Side-chain choices for a minibinder against YtxJ

This site on YtxJ, a bacillithiol system redox-active protein from Salibacter, poses a mixed chemical problem: a binder must cover exposed tryptophan and valine side chains on a helix while accommodating polar loops and charges of both signs. The structures and binding effects described here, however plausible, are computed rather than measured.

Target sequence: MSWHELKSEEELNRLLEEKPYSFAIFKHSSRCGVSSWVKRSFQSDWKAEFSDVDIFEVDVIRNRQLSQIIADNFKVYHESPQLIVIDNGKVVHHESHNNIEAESLTTIQS

Starting binder, 63 residues: GDEELFQEFLEIAKKMAKEELNPGRRKKADAMLKKLRKASKSDRKKYRNKTLAFLMKHADAAQ

Predicted structure:
Amino acid sequence: MSWHELKSEEELNRLLEEKPYSFAIFKHSSRCGVSSWVKRSFQSDWKAEFSDVDIFEVDVIRNRQLSQIIADNFKVYHESPQLIVIDNGKVVHHESHNNIEAESLTTIQS
Amino acid sequence: GDEELFQEFLEIAKKMAKEELNPGRRKKADAMLKKLRKASKSDRKKYRNKTLAFLMKHADAAQ
Repeated sequence: MSWHELKSEEELNRLLEEKPYSFAIFKHSSRCGVSSWVKRSFQSDWKAEFSDVDIFEVDVIRNRQLSQIIADNFKVYHESPQLIVIDNGKVVHHESHNNIEAESLTTIQS
Repeated sequence: GDEELFQEFLEIAKKMAKEELNPGRRKKADAMLKKLRKASKSDRKKYRNKTLAFLMKHADAAQ
């Protein structure tokens, strides 16, 4: 499993310029216990079953500006928790809250 | 594993319902949690997702 923290817009821009490259962004709220639980459940499923997709987490409480930049860049309404799947600089899938599933990452493995 | 994550969800959701919901919504959340606690393993995801959606809609810290 390849979990990373996305720390800046500059880092985001570097990731978007790498091609061919696929990755995911996982927004979560450190203030919300259910959001943290969704993150742990997602990580648990991924460890057990799937490939080494790079996942970049964003704590929306600690980095509200970066969270908004992501929403603006991808034109995806901000939610938390939220999974955004990016293939070659373009969003190919996003889902939030109870809809988040590790199987959604298979959309970029084919 | 799966059982540990399930039990953790129950504890977290019960805490959120107690601390962040008004009495009417807490009563509904408690009823949802009672049903979830008694659910078969095959029904757990369905009832958990309903409980999660309810909490995300109504709890202050869910923002």

The binder's first helix lays Leu5, Glu8, Phe9, Ile12 and Met16 along the target from Cys32 to Ser41. Its third helix brings Lys45, Arg48, Asn49, Leu52 and Met56 to target Val34, Trp37, His97, Asn98 and Glu101. Each candidate is made from, and compared with, the best design so far, called the reference.

Candidate p.Phe9Met/p.Ile12Tyr has a strongly unfavorable predicted effect on binding. In the reference, both original residues rest against target Trp37, and Ile12 also covers target Gly33 and Val34. The candidate cannot be placed reliably, so lost aromatic packing and crowding by tyrosine are only possible explanations.

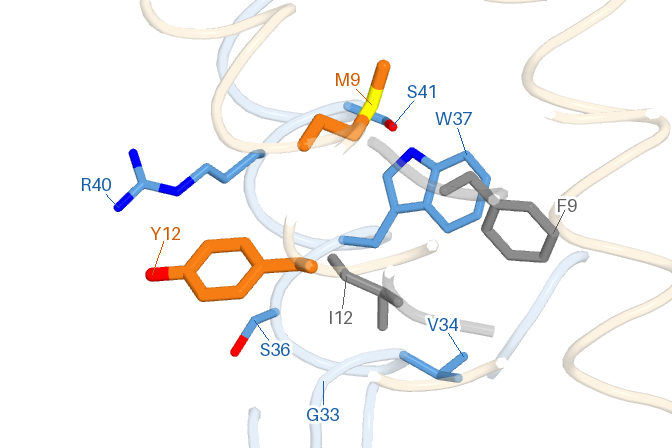
The changes p.Phe9Met/p.Ile12Tyr near target Gly33, Val34 and Trp37, with old side chains gray, new ones orange and target residues blue. These views use one predicted model apiece and draw its polar contacts as dashes; only those that persist from model to model count as bonds in the text.

The modelled outcome of p.Glu8Tyr/p.Phe9Leu/p.Leu52Gln/p.Ala62Gly is a large loss of binding. These changes remove the acid paired with target Arg40, the ring against Trp37 and a hydrophobic partner of Val34. No dependable complex emerges, and their separate costs are unknown.

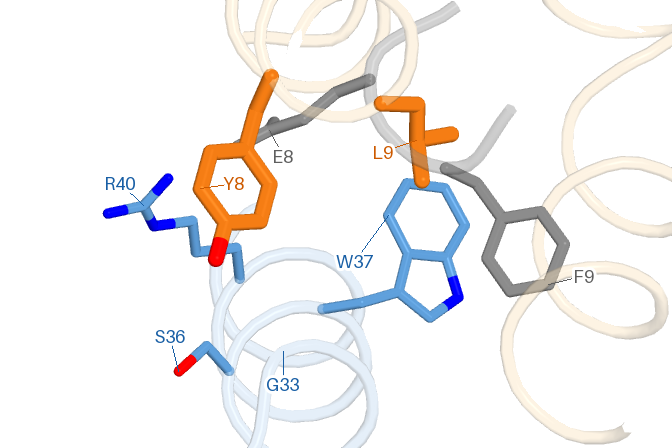
The changes p.Glu8Tyr/p.Phe9Leu beside target Trp37 and Arg40.

Predicted affinity for p.Leu5Val/p.Phe9Tyr goes down sharply. Valine shortens the side chain that reaches target Ser41, while tyrosine adds a hydroxyl to the ring against target Trp37. Either could disturb the fit, but the modelled arrangement is too uncertain to say.

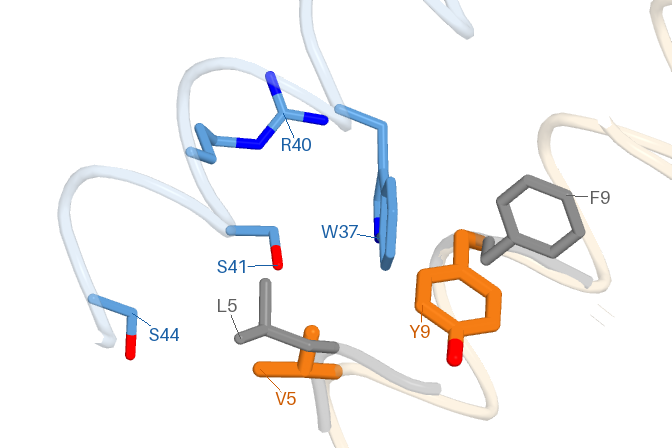
The p.Leu5Val/p.Phe9Tyr variant overlaid on the reference pose, near target Trp37 and Ser41.

For p.Phe9Met/p.Gln63Met, the computed effect on binding is unfavorable. Met9 still meets target Trp37, and Met63 in the binder's tail finds target Cys32 and Val34. However, the binder shifts, and its Leu5, Glu8 and Met16 lose packing against target Ser41, Trp37 and Cys32, respectively. The tail apparently cannot compensate for a loosened first helix.

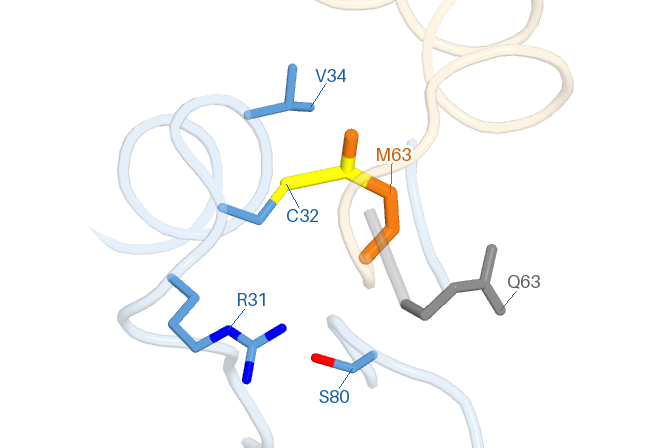
The change p.Gln63Met near target Cys32 and Val34.

The expected outcome of p.Leu5Ile/p.Ala53Tyr/p.Met56Tyr/p.Ala62Ile is a loss of binding. Ile5 packs against target Trp37 instead of Ser41, Tyr56 trades target Val34 for Pro81, and Leu52 loses target His97. Ile62 reaches target Cys32, but Tyr53 only grazes Asn98. The added bulk seems to move contacts around without improving the fit.

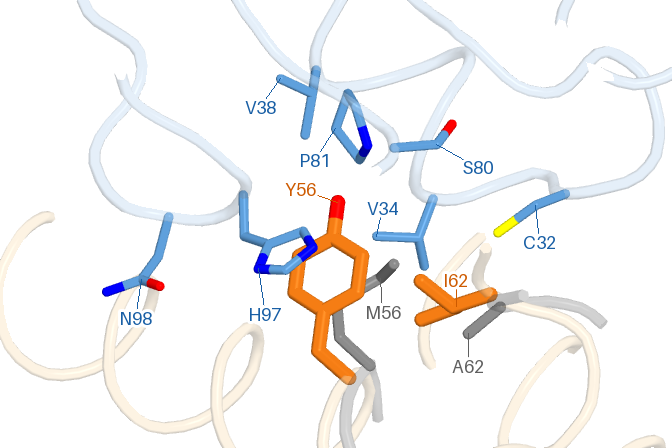
The changes p.Met56Tyr/p.Ala62Ile among target Cys32, Val34, Pro81 and His97.

Predicted affinity for p.Leu5Phe/p.Leu52Phe/p.Ala61Val/p.Ala62Pro stays about the same. Phe5 spreads across target Trp37, Arg40, Ser41 and Ser44, Phe52 adds target Val38, and the tail gains backbone hydrogen bonds with target Ser29 and His78. Binder Met56 loses target His97. The broader contact brings no clear benefit, and the starting design remains the reference.

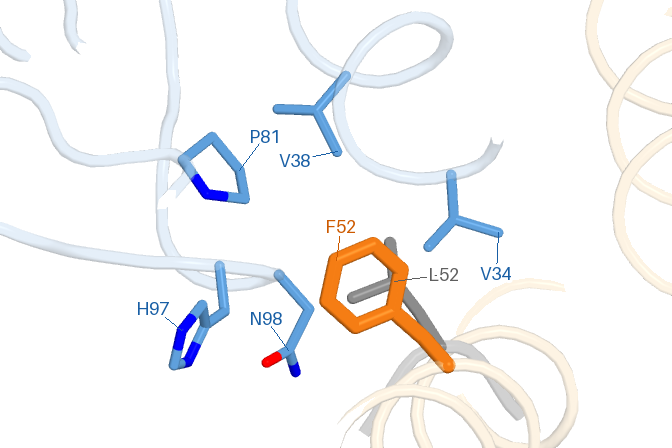
The change p.Leu52Phe among target Val34, Val38, His97 and Asn98.

Candidate p.Glu8Asp/p.Ala61Asn has a favorable predicted effect on binding. The shorter Asp8 keeps the salt bridge to target Arg40 while giving up packing against Trp37, and Asn61 settles against target Arg31, which alanine only brushed. A less flexible acid or a better-seated tail could explain the gain. Both changes carry forward.

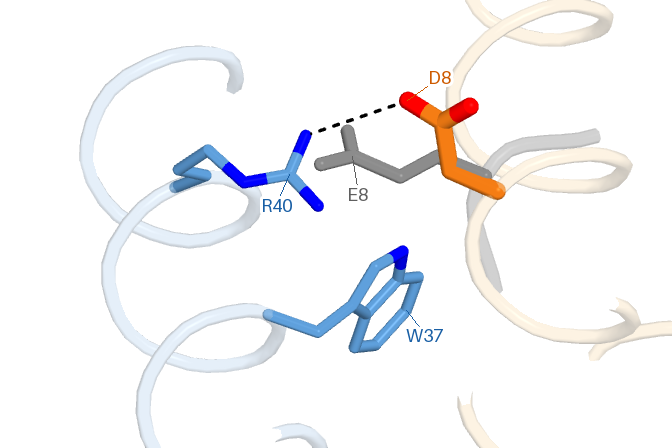
The change p.Glu8Asp beside target Trp37 and Arg40.

The computed outcome of p.Phe9Leu/p.Gln63Phe is a large loss of binding. In the reference, Phe9 lies against target Trp37 and Gln63 makes a backbone hydrogen bond with target Arg31. The candidate has no trustworthy placement, though the result suggests that leucine may be a poor substitute for the ring.

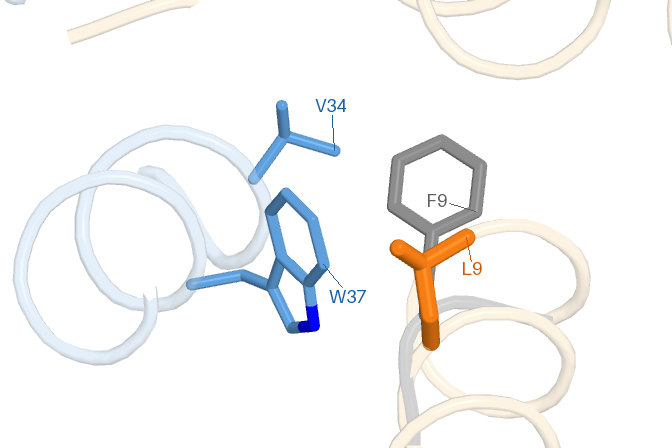
The change p.Phe9Leu overlaid on the reference pose, near target Val34 and Trp37.

Predicted affinity for p.Phe9Thr/p.Leu52Ile/p.Asn61Ser/p.Gln63Asp falls steeply. A small polar residue replaces the ring facing target Trp37, the side chain over target Val34, His97 and Asn98 changes shape, and the tail residues touching target Arg31 are replaced. Without a credible complex, the cause remains open.

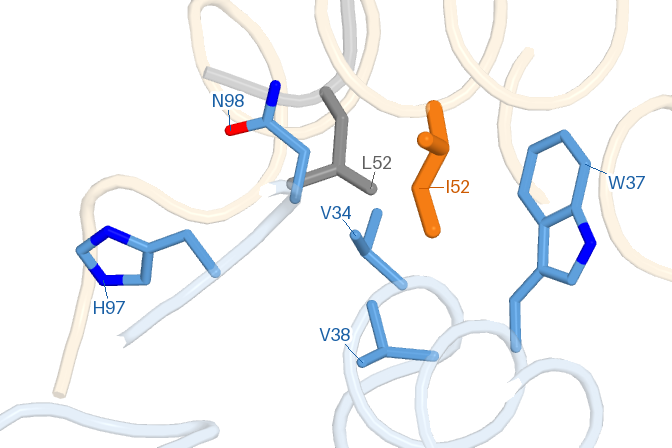
The change p.Leu52Ile near target Val34, His97 and Asn98.

For p.Asn49Lys/p.Asp60Lys, the modelled effect on binding is favorable. Lys49 keeps the contact with target Asn98 and joins binder Lys45 in pairing with target Glu101, although Leu5 slips off target Ser41. The new salt bridge is a plausible cause, but Lys60, which has no stable partner, could contribute through overall charge. Both lysines enter the reference.

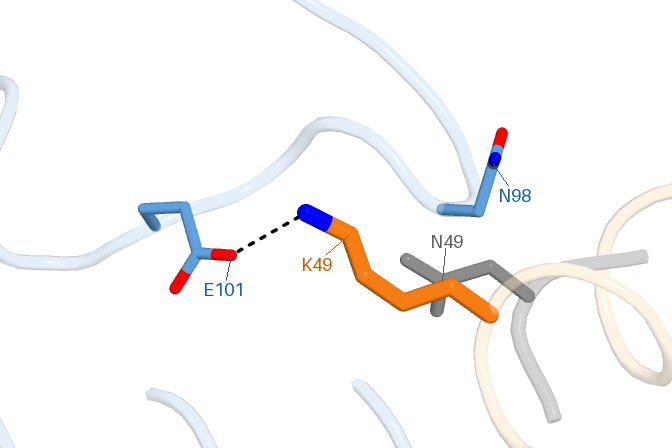
The change p.Asn49Lys beside target Asn98 and Glu101.

The predicted outcome of p.Phe9Leu/p.Ala62Tyr is a large loss of binding. Leu9 still touches target Trp37, while Tyr62 only skims Cys32 and Gly33. Binder Leu5 and Leu52 gain packing, but Ile12 loses target Gly33, Met16 loses target Cys32, and Lys45 parts from target Glu101. Phe9 may therefore help position the wider interface.

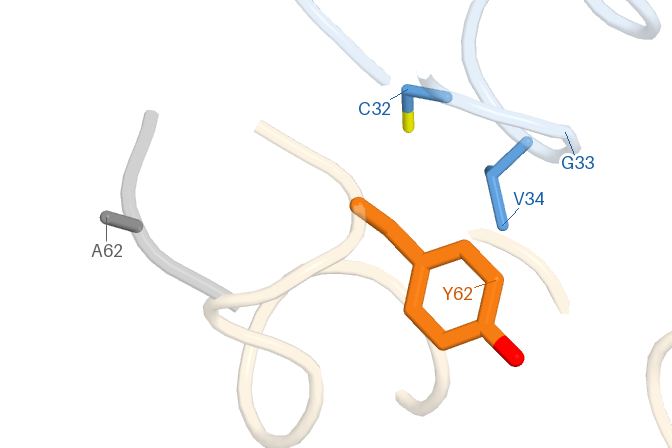
The change p.Ala62Tyr near target Cys32 and Gly33, with the old binder overlaid on the new pose.

Expected affinity for p.Lys49Trp/p.Ala53Met drops sharply. Both original residues sit against target Asn98, and tryptophan cannot replace the lysine's salt bridge to Glu101. Lost charge pairing and crowding are reasonable inferences, though no reliable bound structure supports them.

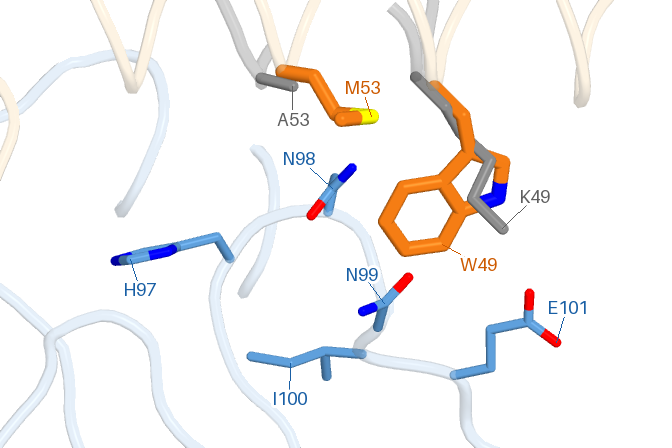
The changes p.Lys49Trp/p.Ala53Met near target His97, Asn98 and Glu101.

Candidate p.Asp2Lys/p.Met16Phe has a favorable computed effect on binding. Phe16 covers target Cys32 and Val34 as methionine did, perhaps fitting better as a rigid ring, while position 2 makes no lasting contact before or after. Binder Leu5 gains target Arg40 and Ser41, and Met56 loses target Val34. Both changes are kept, with their contributions unresolved.

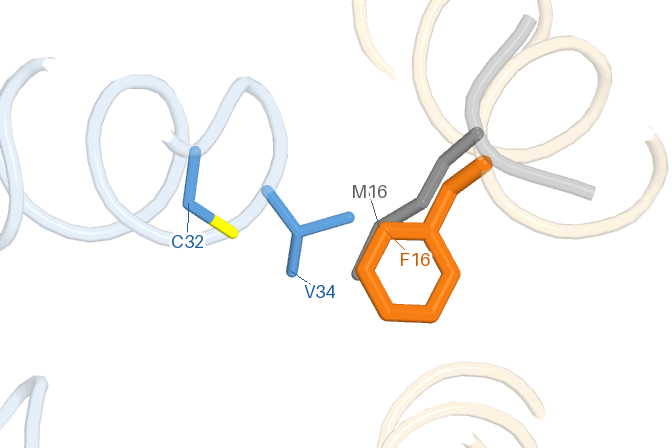
The change p.Met16Phe beside target Cys32 and Val34.

The modelled outcome of p.Lys45Gly/p.Arg48Val is a loss of binding. Val48 retains contact with target Trp37 and Leu52 gains target Val38, but Gly45 gives up the salt bridge to target Glu101. Glycine and valine also favor helices less than the residues they replace, which may add to the cost.

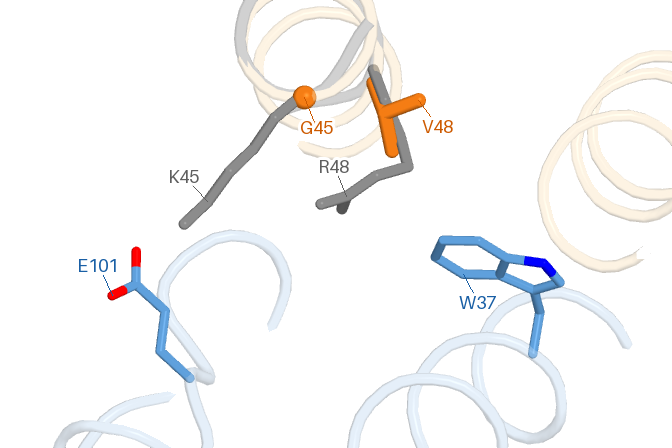
The changes p.Lys45Gly/p.Arg48Val near target Trp37 and Glu101.

Predicted affinity for p.Ile12Ala/p.Lys49Glu goes down greatly. Ala12 still meets target Gly33 and Val34 but falls short of Trp37, and Glu49 puts a negative charge beside target Glu101. Lost packing and repulsion probably outweigh the new backbone hydrogen bond between binder Gln63 and target Ser80.

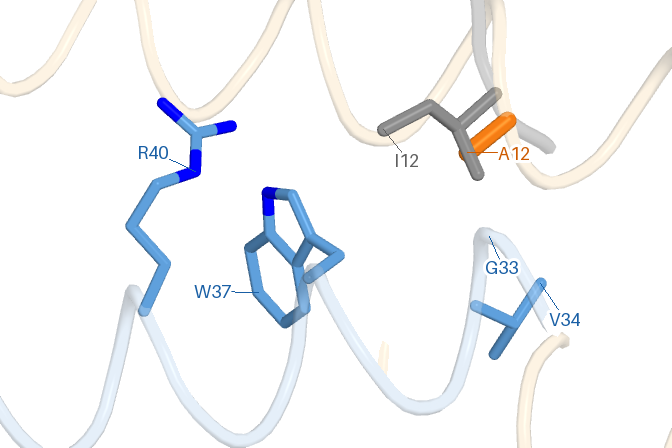
The change p.Ile12Ala beside target Gly33, Val34 and Trp37.

For p.Leu5Phe/p.Arg48Trp, the expected effect on binding is strongly unfavorable. Both original side chains touch target Trp37, so larger rings may overcrowd it, although the candidate's placement is uncertain. Phe5 appears in an earlier neutral candidate, which casts suspicion on Trp48 or the combination.

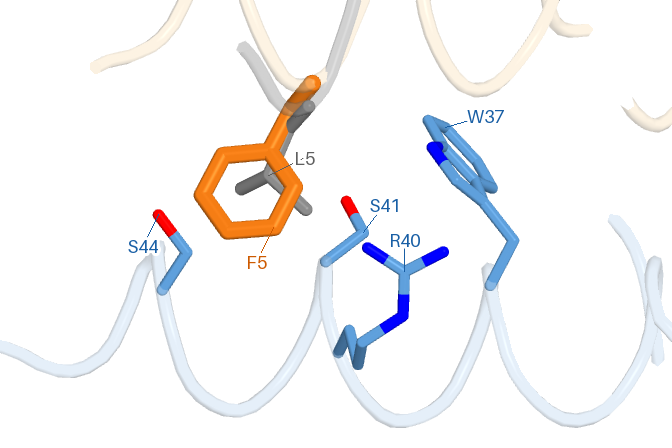
The change p.Leu5Phe near target Trp37, Arg40, Ser41 and Ser44.

The predicted outcome of p.Phe6Tyr/p.Leu33Ile/p.Asp43Glu/p.Leu52Ile is a gain in binding. In the reference, Leu52 by now packs only against target Asn98. Ile52 also reaches Val34 and His97, and binder Met56 regains target Val34. The other changed residues have no persistent target contact, so isoleucine's shape is the likeliest explanation, though it is not isolated. Its earlier appearance in a losing candidate may reflect the accompanying changes, including p.Phe9Thr. All four changes carry forward.

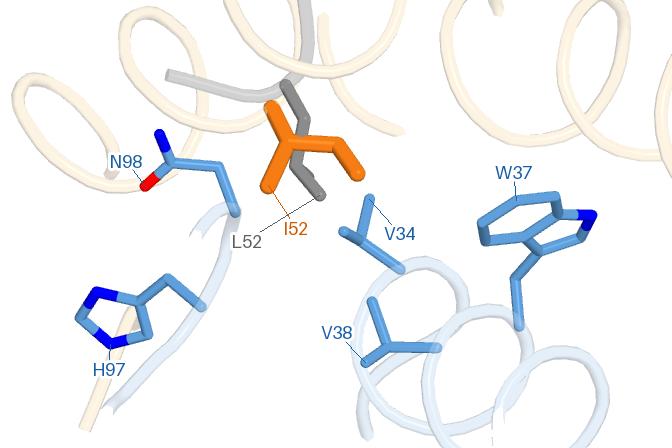
The change p.Leu52Ile among target Val34, His97 and Asn98.

Computed affinity for p.Lys49Met/p.Ile52Met falls steeply. Met49 makes a backbone hydrogen bond with target Asn98 but has no charge for Glu101. Met52 leaves target His97 for Trp37 and Val38, and binder Ala53 loses target Asn98. Extra hydrophobic contact seems a poor exchange for the hold on this loop.

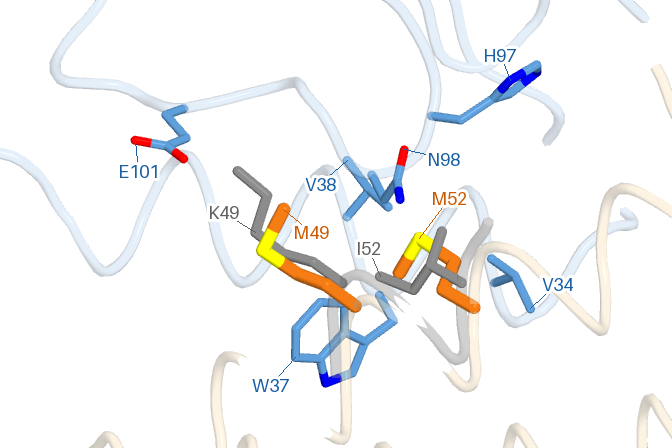
The changes p.Lys49Met/p.Ile52Met among target Trp37, Val38, His97, Asn98 and Glu101.

The best design overall carries p.Asp2Lys/p.Phe6Tyr/p.Glu8Asp/p.Met16Phe/p.Leu33Ile/p.Asp43Glu/p.Asn49Lys/p.Leu52Ile/p.Asp60Lys/p.Ala61Asn. It is predicted to bind far better than the starting design, and its interface is modelled with confidence.

Final sequence: GKEELYQDFLEIAKKFAKEELNPGRRKKADAMIKKLRKASKSERKKYRKKTIAFLMKHAKNAQ

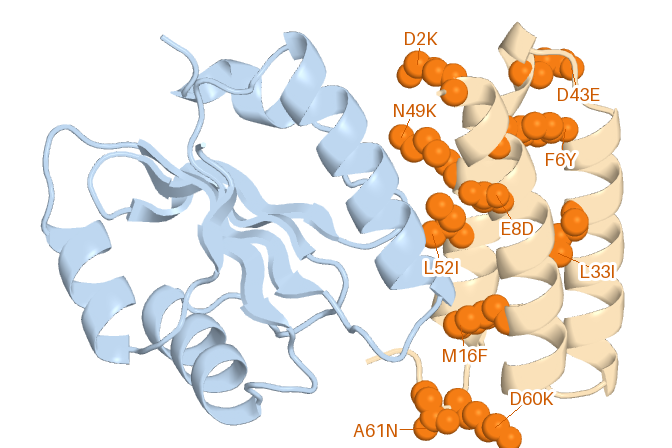
The whole final complex, with the target pale blue, the binder pale orange and side chains that differ from the start as orange spheres.

The predictions favor a closely fitted hydrophobic surface over target Trp37 and Val34. On the binder's first helix, that means Leu5, Phe9 and Ile12 around the tryptophan and an aromatic Phe16 over target Cys32 and Val34. Every candidate replacing Phe9 fares worse, although each also carries other changes. On the third helix, they favor the long Arg48 side chain against target Trp37, branched Ile52 and flexible Met56 over target Val34 and His97, and a small Ala53 beside target Asn98.

Around this patch, the predictions favor complementary charges: binder Asp8 for target Arg40, and binder Lys45 and Lys49 for target Glu101. They argue against removing or reversing those charges, replacing Ile12 with something much smaller or larger, and crowding the target's tryptophan or Asn98 with bulky side chains. Extra tail contacts do not appear to make up for weaker contacts along the two helices.